# Substitutions in a minibinder against a Xanthomonadaceae LysM protein

Target, peptidoglycan-binding protein LysM: MRHRAGDRIPIGDTAMTAVGGATHNIAWGDTLSGLAARYGTSVDALMAANSKISNPDLIYAGDSLVIPGQTGNQGTTGTPGAGPGGVSGPDTVSGPGNVTGNNAAAIAEQFIGRNAGELKHSDELPMESWVPNNVNCANFVSACLQKAGLIDASQASASVDQLASNLKSDGWQTVSLQNAQPGDVVLMQRDGQSHVVLFAGFENGQPKFIGSNNVNADGSQRISWGGASGNYEIITPPR

Starting minibinder, 74 residues: MKITKEQIQEAFLEALGSKEKFKKALDFLEFYIEYNKLDETQKKKLQKAVKILKEYLEKGKYDLKELKEHLKNI

The predicted pose of the binder on its target:
Amino acid sequence: MRHRAGDRIPIGDTAMTAVGGATHNIAWGDTLSGLAARYGTSVDALMAANSKISNPDLIYAGDSLVIPGQTGNQGTTGTPGAGPGGVSGPDTVSGPGNVTGNNAAAIAEQFIGRNAGELKHSDELPMESWVPNNVNCANFVSACLQKAGLIDASQASASVDQLASNLKSDGWQTVSLQNAQPGDVVLMQRDGQSHVVLFAGFENGQPKFIGSNNVNADGSQRISWGGASGNYEIITPPR
Amino acid sequence: MKITKEQIQEAFLEALGSKEKFKKALDFLEFYIEYNKLDETQKKKLQKAVKILKEYLEKGKYDLKELKEHLKNI
């Protein structure tokens, strides 16, 4: 019997196409001044189009940026967020433990800017490749936890709620944001959808989070900073 | 955040080479239905997909061609 996969998901050639129209997905190493030059506009114009930005030096990989005056001619053919970034992944907060090699948030940071649809097919993380591109948050977190040595494959799940149940059954406990450590798992409901990210420490007194988030214009997910809002629960591994 | 029927078809076609992966994908879909707010139309489509996929996995009711056809019609 011959298996025909003629309707195979096109694994995007790693080259990420810039979305036409007015939106740019912020990648590692982007700056407003660099993007202004790239798109033929100014930092002031970018800030005016993006009222959520109050400090031109603080933009986050994975956020969307509205590009004023842009109507769909993006020359970019797939630089997959490879900008080296420079700032900010949270270095381990000083201290403890398995921070360097076994911190799931530090592992996750290595993948900032990658689309979930591409990453799930690579051999870089133990992600399940069958997971639809727009619901990879638990798939990605599970893979980072496995690579950190905090769970085994039997505890991994592409379901947020199954992953949460598996972790709690293994002795993971709820902690306050004040007592959270980088690599702790952050669980929430967002608009009636379960979502999960990793806590990545603090920057300028603000908590940072990282995960597979729906920041692409087509609703698919990219590894990006943020993804926690509203009421969330943080769980930390047993000590 | 919505899973479409095309995404379900693609997920299970990709999981076909392994009963273990197919079962994981089915568990994912069941948890998705239980823990996420879905409008009534979406919920019915996904519940119908779950029924078809369980009949394939547990009973061998469909061959691959039949499975694809039923999933196209949800």

The site consisted mostly of target loops. Binder helices 1 and 2 gathered around target W130, P132 and V135, while the end of helix 2 and the following loop reached target A158–Q162 and Q189–S194. All structures and outcomes here are model predictions, untested by experiment. Each variant was made from the current lead, the best design up to that point, initially the starting sequence.

## E14→K

Binder E14, in helix 1, hydrogen-bonded to target S129 and lay against S129 and W130. With lysine, computed binding went down sharply. The model could not place the variant reliably; a long, positively charged side chain may be unsuitable beside W130.

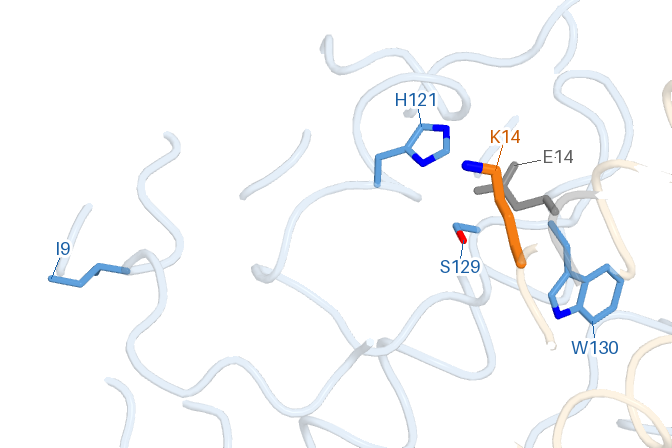
E14→K, with the old side chain gray, the new one orange, and target I9, H121, S129 and W130 blue. These views use one predicted model apiece and draw its polar contacts as dashes; a bond that most other predictions lack is treated as absent in the text.

## A11→F

Binder A11, in helix 1, rested against target W130 and P132. Phenylalanine was predicted to diminish binding greatly. No dependable complex emerged, plausibly because the ring could not fit where a methyl group had sat.

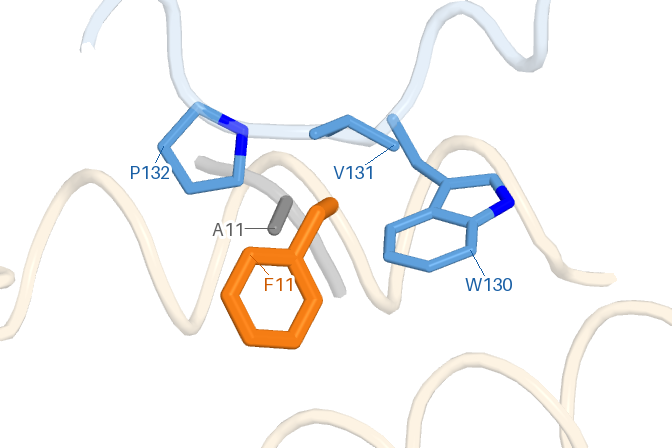
A11→F beside target W130, V131 and P132.

## F28→A

Binder F28, in helix 2, contacted target W130, V135, A158 and S159. The alanine variant was far less likely to bind, by the model. Its position was uncertain, but removing the ring probably left a gap in the hydrophobic centre of the interface.

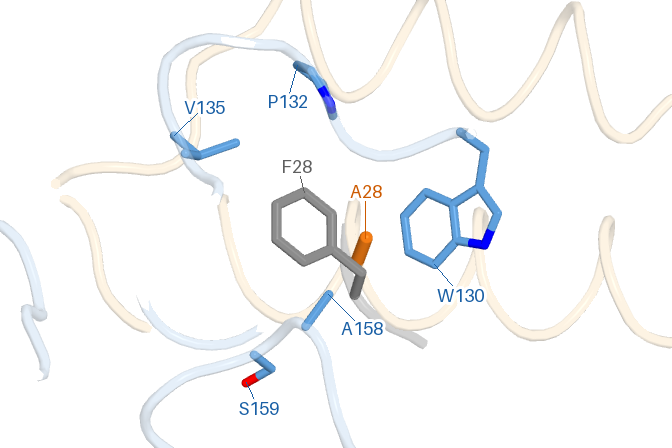
F28→A laid onto the earlier pose, with target W130, P132, V135, A158 and S159.

## K2→R + Q7→M + K21→A

Binder K2, in the N-terminal loop, made a backbone hydrogen bond to target N134. Q7, in helix 1, also bonded to N134 and touched target P132, while K21, in helix 2, grazed target E128 and W130. Computed binding fell steeply. The binder shifted, none of the new residues held a stable contact, and binder F31 and N36 lost their packing with target D161 and Q193, respectively. Losing the N134 bonds may have contributed, although no substitution was isolated.

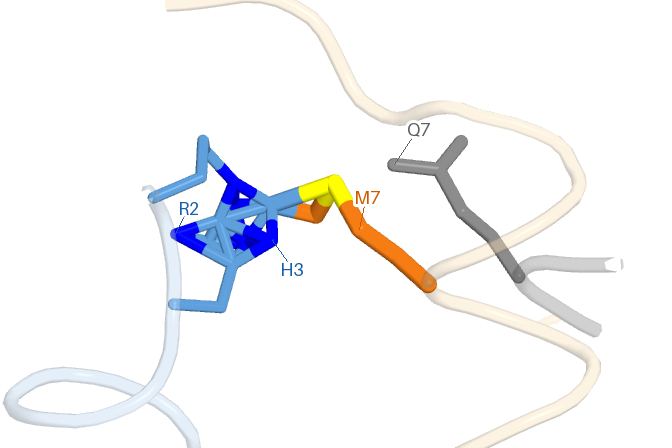
Q7→M near target R2 and H3, with the old binder laid onto the new pose.

## F28→K

Binder F28 spanned the surface between target W130 and V135 on one side and A158 and S159 on the other. Lysine was predicted to diminish binding severely. The model found no convincing arrangement, suggesting that a long, charged side chain could no more replace the ring than alanine could.

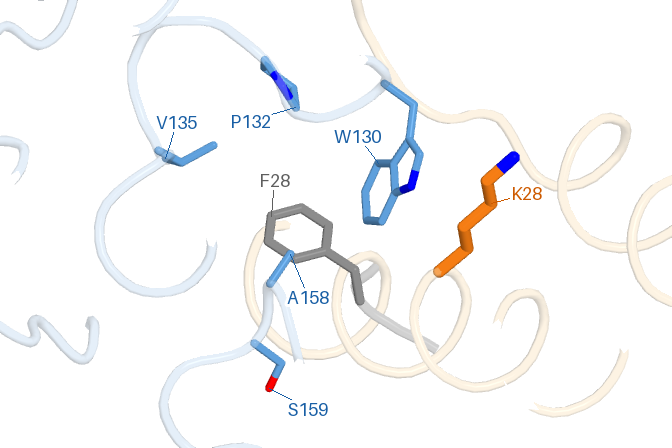
F28→K among target W130, P132, V135, A158 and S159.

## K24→M

Binder K24, in helix 2, formed a salt bridge with target E128. Methionine sent computed binding far down. The complex was too uncertain to interpret, but methionine is similar in length and uncharged, which points to the lost charge pair.

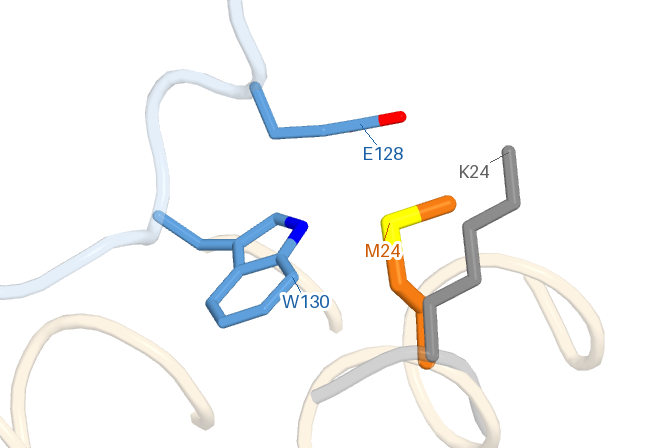
K24→M superimposed on the earlier pose, with target E128 and W130.

## I3→S

Binder I3, in the N-terminal loop, leaned on target V135. By the model, the serine variant was much less likely to bind. S3 made no lasting contact, and the binder moved, losing hydrogen bonds to target N134 and S129. New contacts with target P132, K120 and A153 did not compensate. The hydrophobic isoleucine probably helped hold this end in place.

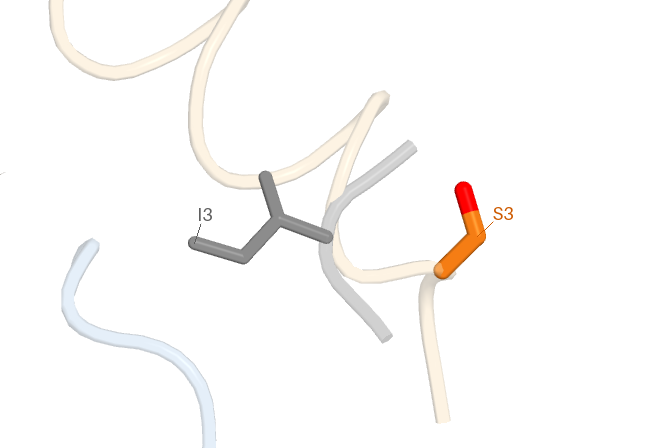
I3→S, with the old binder laid onto the new pose and no target residue near enough to draw.

## E14→S + K43→Q

Binder E14 touched target S129 and W130, whereas K43, in helix 3, had no consistent target contact. The pair was predicted to diminish binding greatly. No reliable pose was obtained. Serine may have been too small to cover W130, though an effect of K43→Q could not be excluded.

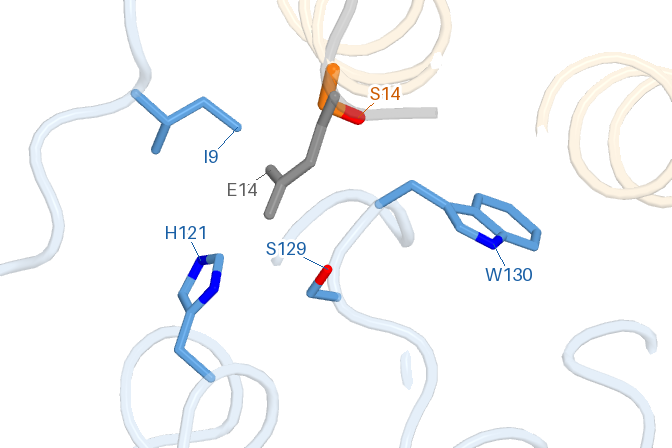
E14→S laid onto the earlier pose, with target I9, H121, S129 and W130.

## A11→S + E14→I

Binder A11 and E14, a helical turn apart, both touched target W130; A11 also met target P132, and E14 hydrogen-bonded to target S129. Computed binding went up, and this variant became the current lead. In a shifted pose, S11 hydrogen-bonded to the W130 backbone, and both new residues packed against that tryptophan. A small hydroxyl plausibly suited the exposed loop backbone, and a branched hydrocarbon the indole ring, but their contributions were not separated.

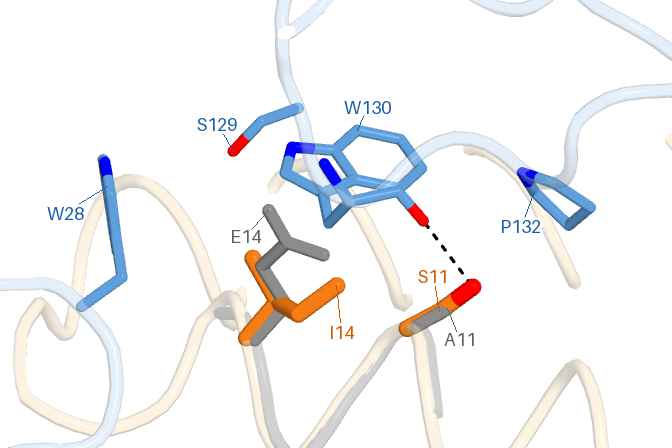
A11→S + E14→I with target W28, S129, W130 and P132, the old binder laid onto the new pose.

## N36→T

Binder N36, in the loop after helix 2, lay against target Q193 and hydrogen-bonded to the backbone of target S194. Threonine was predicted to boost binding and was carried forward. The binder repositioned, and T36 kept the Q193 contact without the hydrogen bond. The contacts did not explain the gain; the branched side chain may have favored a suitable loop shape.

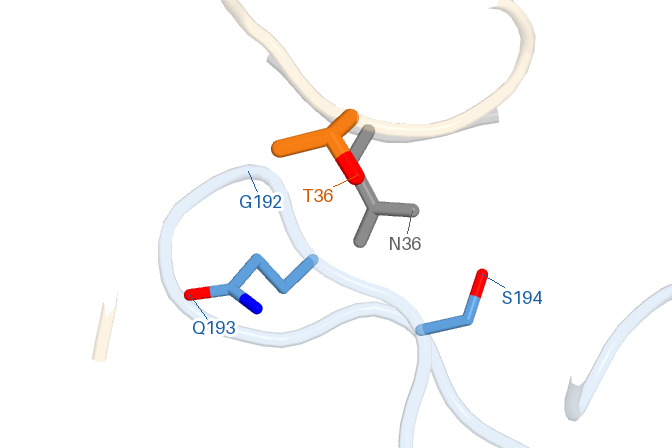
N36→T beside target G192, Q193 and S194.

## Q7→V + K24→F + T36→S

Binder Q7 engaged target P132 and N134, K24 paired with target E128, and T36 touched target Q193. The variant was far less likely to bind than the current lead, by the model. It could not be positioned with confidence. Valine cannot make glutamine's side-chain hydrogen bond, nor phenylalanine a salt bridge; the latter loss would agree with K24→M, although any of the three could have contributed.

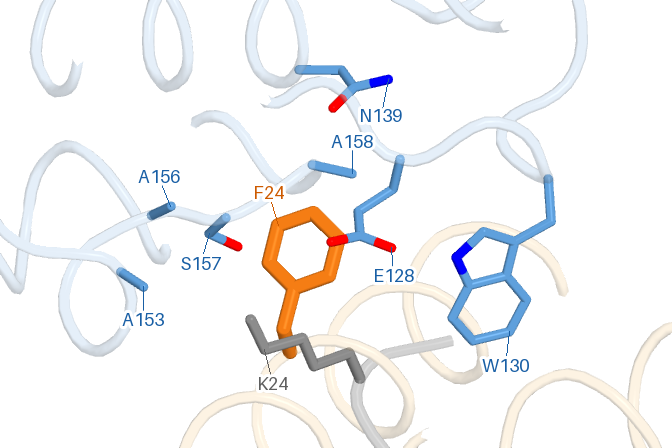
K24→F with nearby target residues, including E128, W130, A153 and A158.

## K2→D + S11→L + T36→K

Binder K2 bonded through its backbone to target N134, S11 bonded to the backbone of target W130, and T36 rested on target Q193. Computed binding dropped a long way. The binding geometry was unresolved. Leucine may have crowded position 11, as suspected for phenylalanine, but the two charge changes confounded that reading.

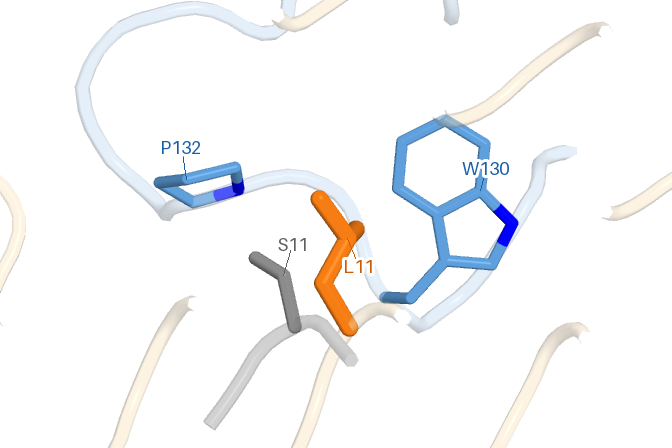
S11→L next to target W130 and P132.

## A15→S + K21→S

In the current lead, binder A15 of helix 1 touched target W130, and K21 formed a salt bridge with target E128. The two serines were predicted to diminish binding. S15 still met W130, and S21 hydrogen-bonded to E128. As the pose changed, binder K24 gained contacts with target W130 and A153, while binder K37 lost its packing against target G192. Giving up the charge pair, adding polarity beside the indole, or both could account for the decline.

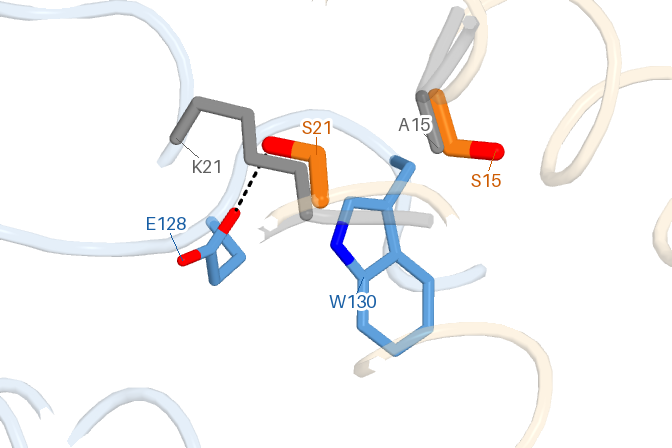
A15→S + K21→S with target E128 and W130, the old binder superimposed on the new pose.

## L16→I + F31→N + H70→K

Binder F31, in helix 2, lay across target S159, D161 and Q162; L16 in helix 1 and H70 in helix 4 had no persistent target contact. The variant was more likely to bind, by the model, and became the current lead. The binder shifted, with I16 reaching target G29, N31 touching only S159, and K70 still unengaged. Binder M1 lost a contact with target N214. Asparagine may have suited this polar patch, or the G29 contact may have helped; credit could not be assigned.

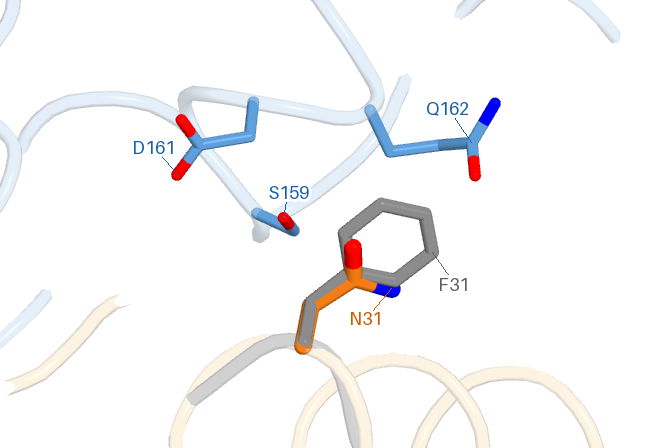
F31→N with target S159, D161 and Q162, the old binder laid onto the new pose.

## I14→R

Binder I14 now packed against target S129 and W130. With arginine, computed binding went down. R14 retained W130 and touched target H121 in place of S129. Together with E14→K, this suggested that a long cationic side chain fitted here less well than a compact nonpolar one.

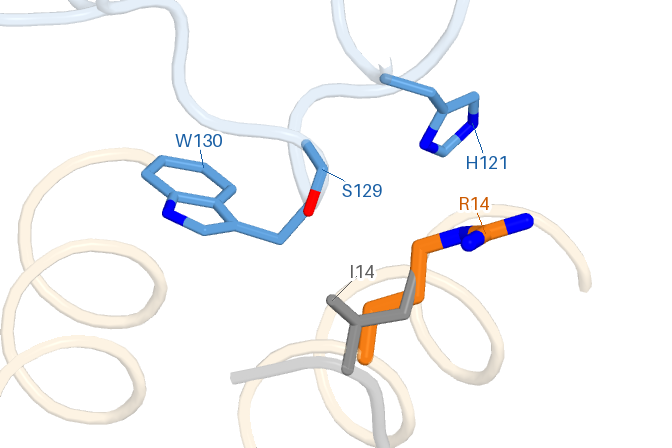
I14→R near target H121, S129 and W130.

## I3→T + I16→A + K21→A

Binder I3 contacted target P132 and V135, I16 met target G29, and K21 paired with target E128. The combination was predicted to diminish binding greatly. In an altered pose, T3 and A16 had no stable partners, A21 only brushed target W130, and binder M1 left target G219. Losing several supports at once probably explained the drop, with the loss at position 3 echoing I3→S.

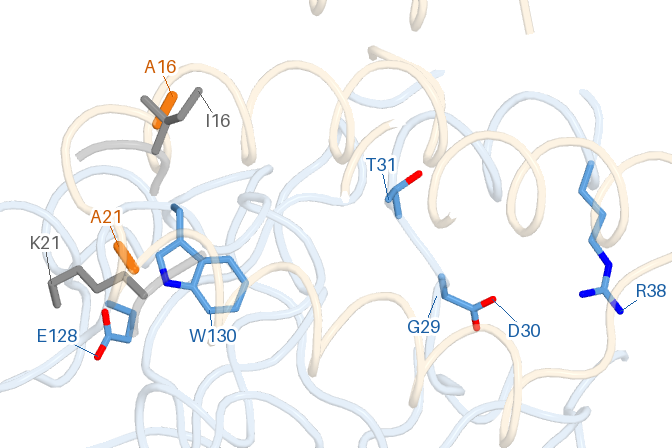
I16→A + K21→A with target G29, D30, T31, R38, E128 and W130.

## The final design and what the target favors

The best design was the L16→I + F31→N + H70→K variant, which also carried A11→S + E14→I and N36→T. By the model, it was far more likely to bind than the starting design, and its interface was predicted with confidence.

Final minibinder: MKITKEQIQESFLIAIGSKEKFKKALDFLENYIEYTKLDETQKKKLQKAVKILKEYLEKGKYDLKELKEKLKNI

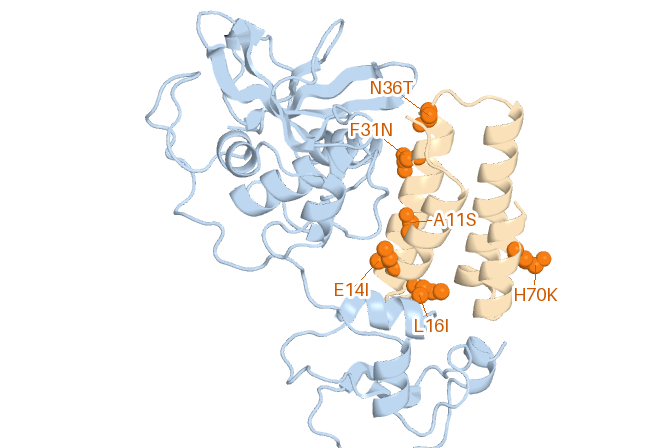
The final complex, with the target pale blue, the binder pale orange, and side chains that differ from the start as orange spheres.

The predictions favor a binder that encloses target W130, here with positions 11, 14, 15, 24, 25 and 28. Position 28 appears to need a large hydrophobic side chain such as phenylalanine, which also reaches target V135 and A158. A small residue at 11 and a branched nonpolar one at 14 were favored together, with alanine retained at 15. Around this core, the model favors isoleucine at binder position 3, against target P132 and V135, and lysines at 24 and 21, facing target E128. The evidence is firmer for 24, since 21 was never changed alone.

At the rim, threonine was preferred to asparagine at binder position 36, beside the backbone hydrogen bond between binder K37 and target G192. Position 31 did not need an aromatic ring, at least alongside its companion substitutions. Binder I16, Y56, L57 and L64 covered the target's W28–T31 loop, although their individual value was not established.

The predictions argue against bulk at binder position 11, lysine or arginine at 14, a small or positively charged residue at 28, small polar residues at 3, and removal of the positive charge at 24.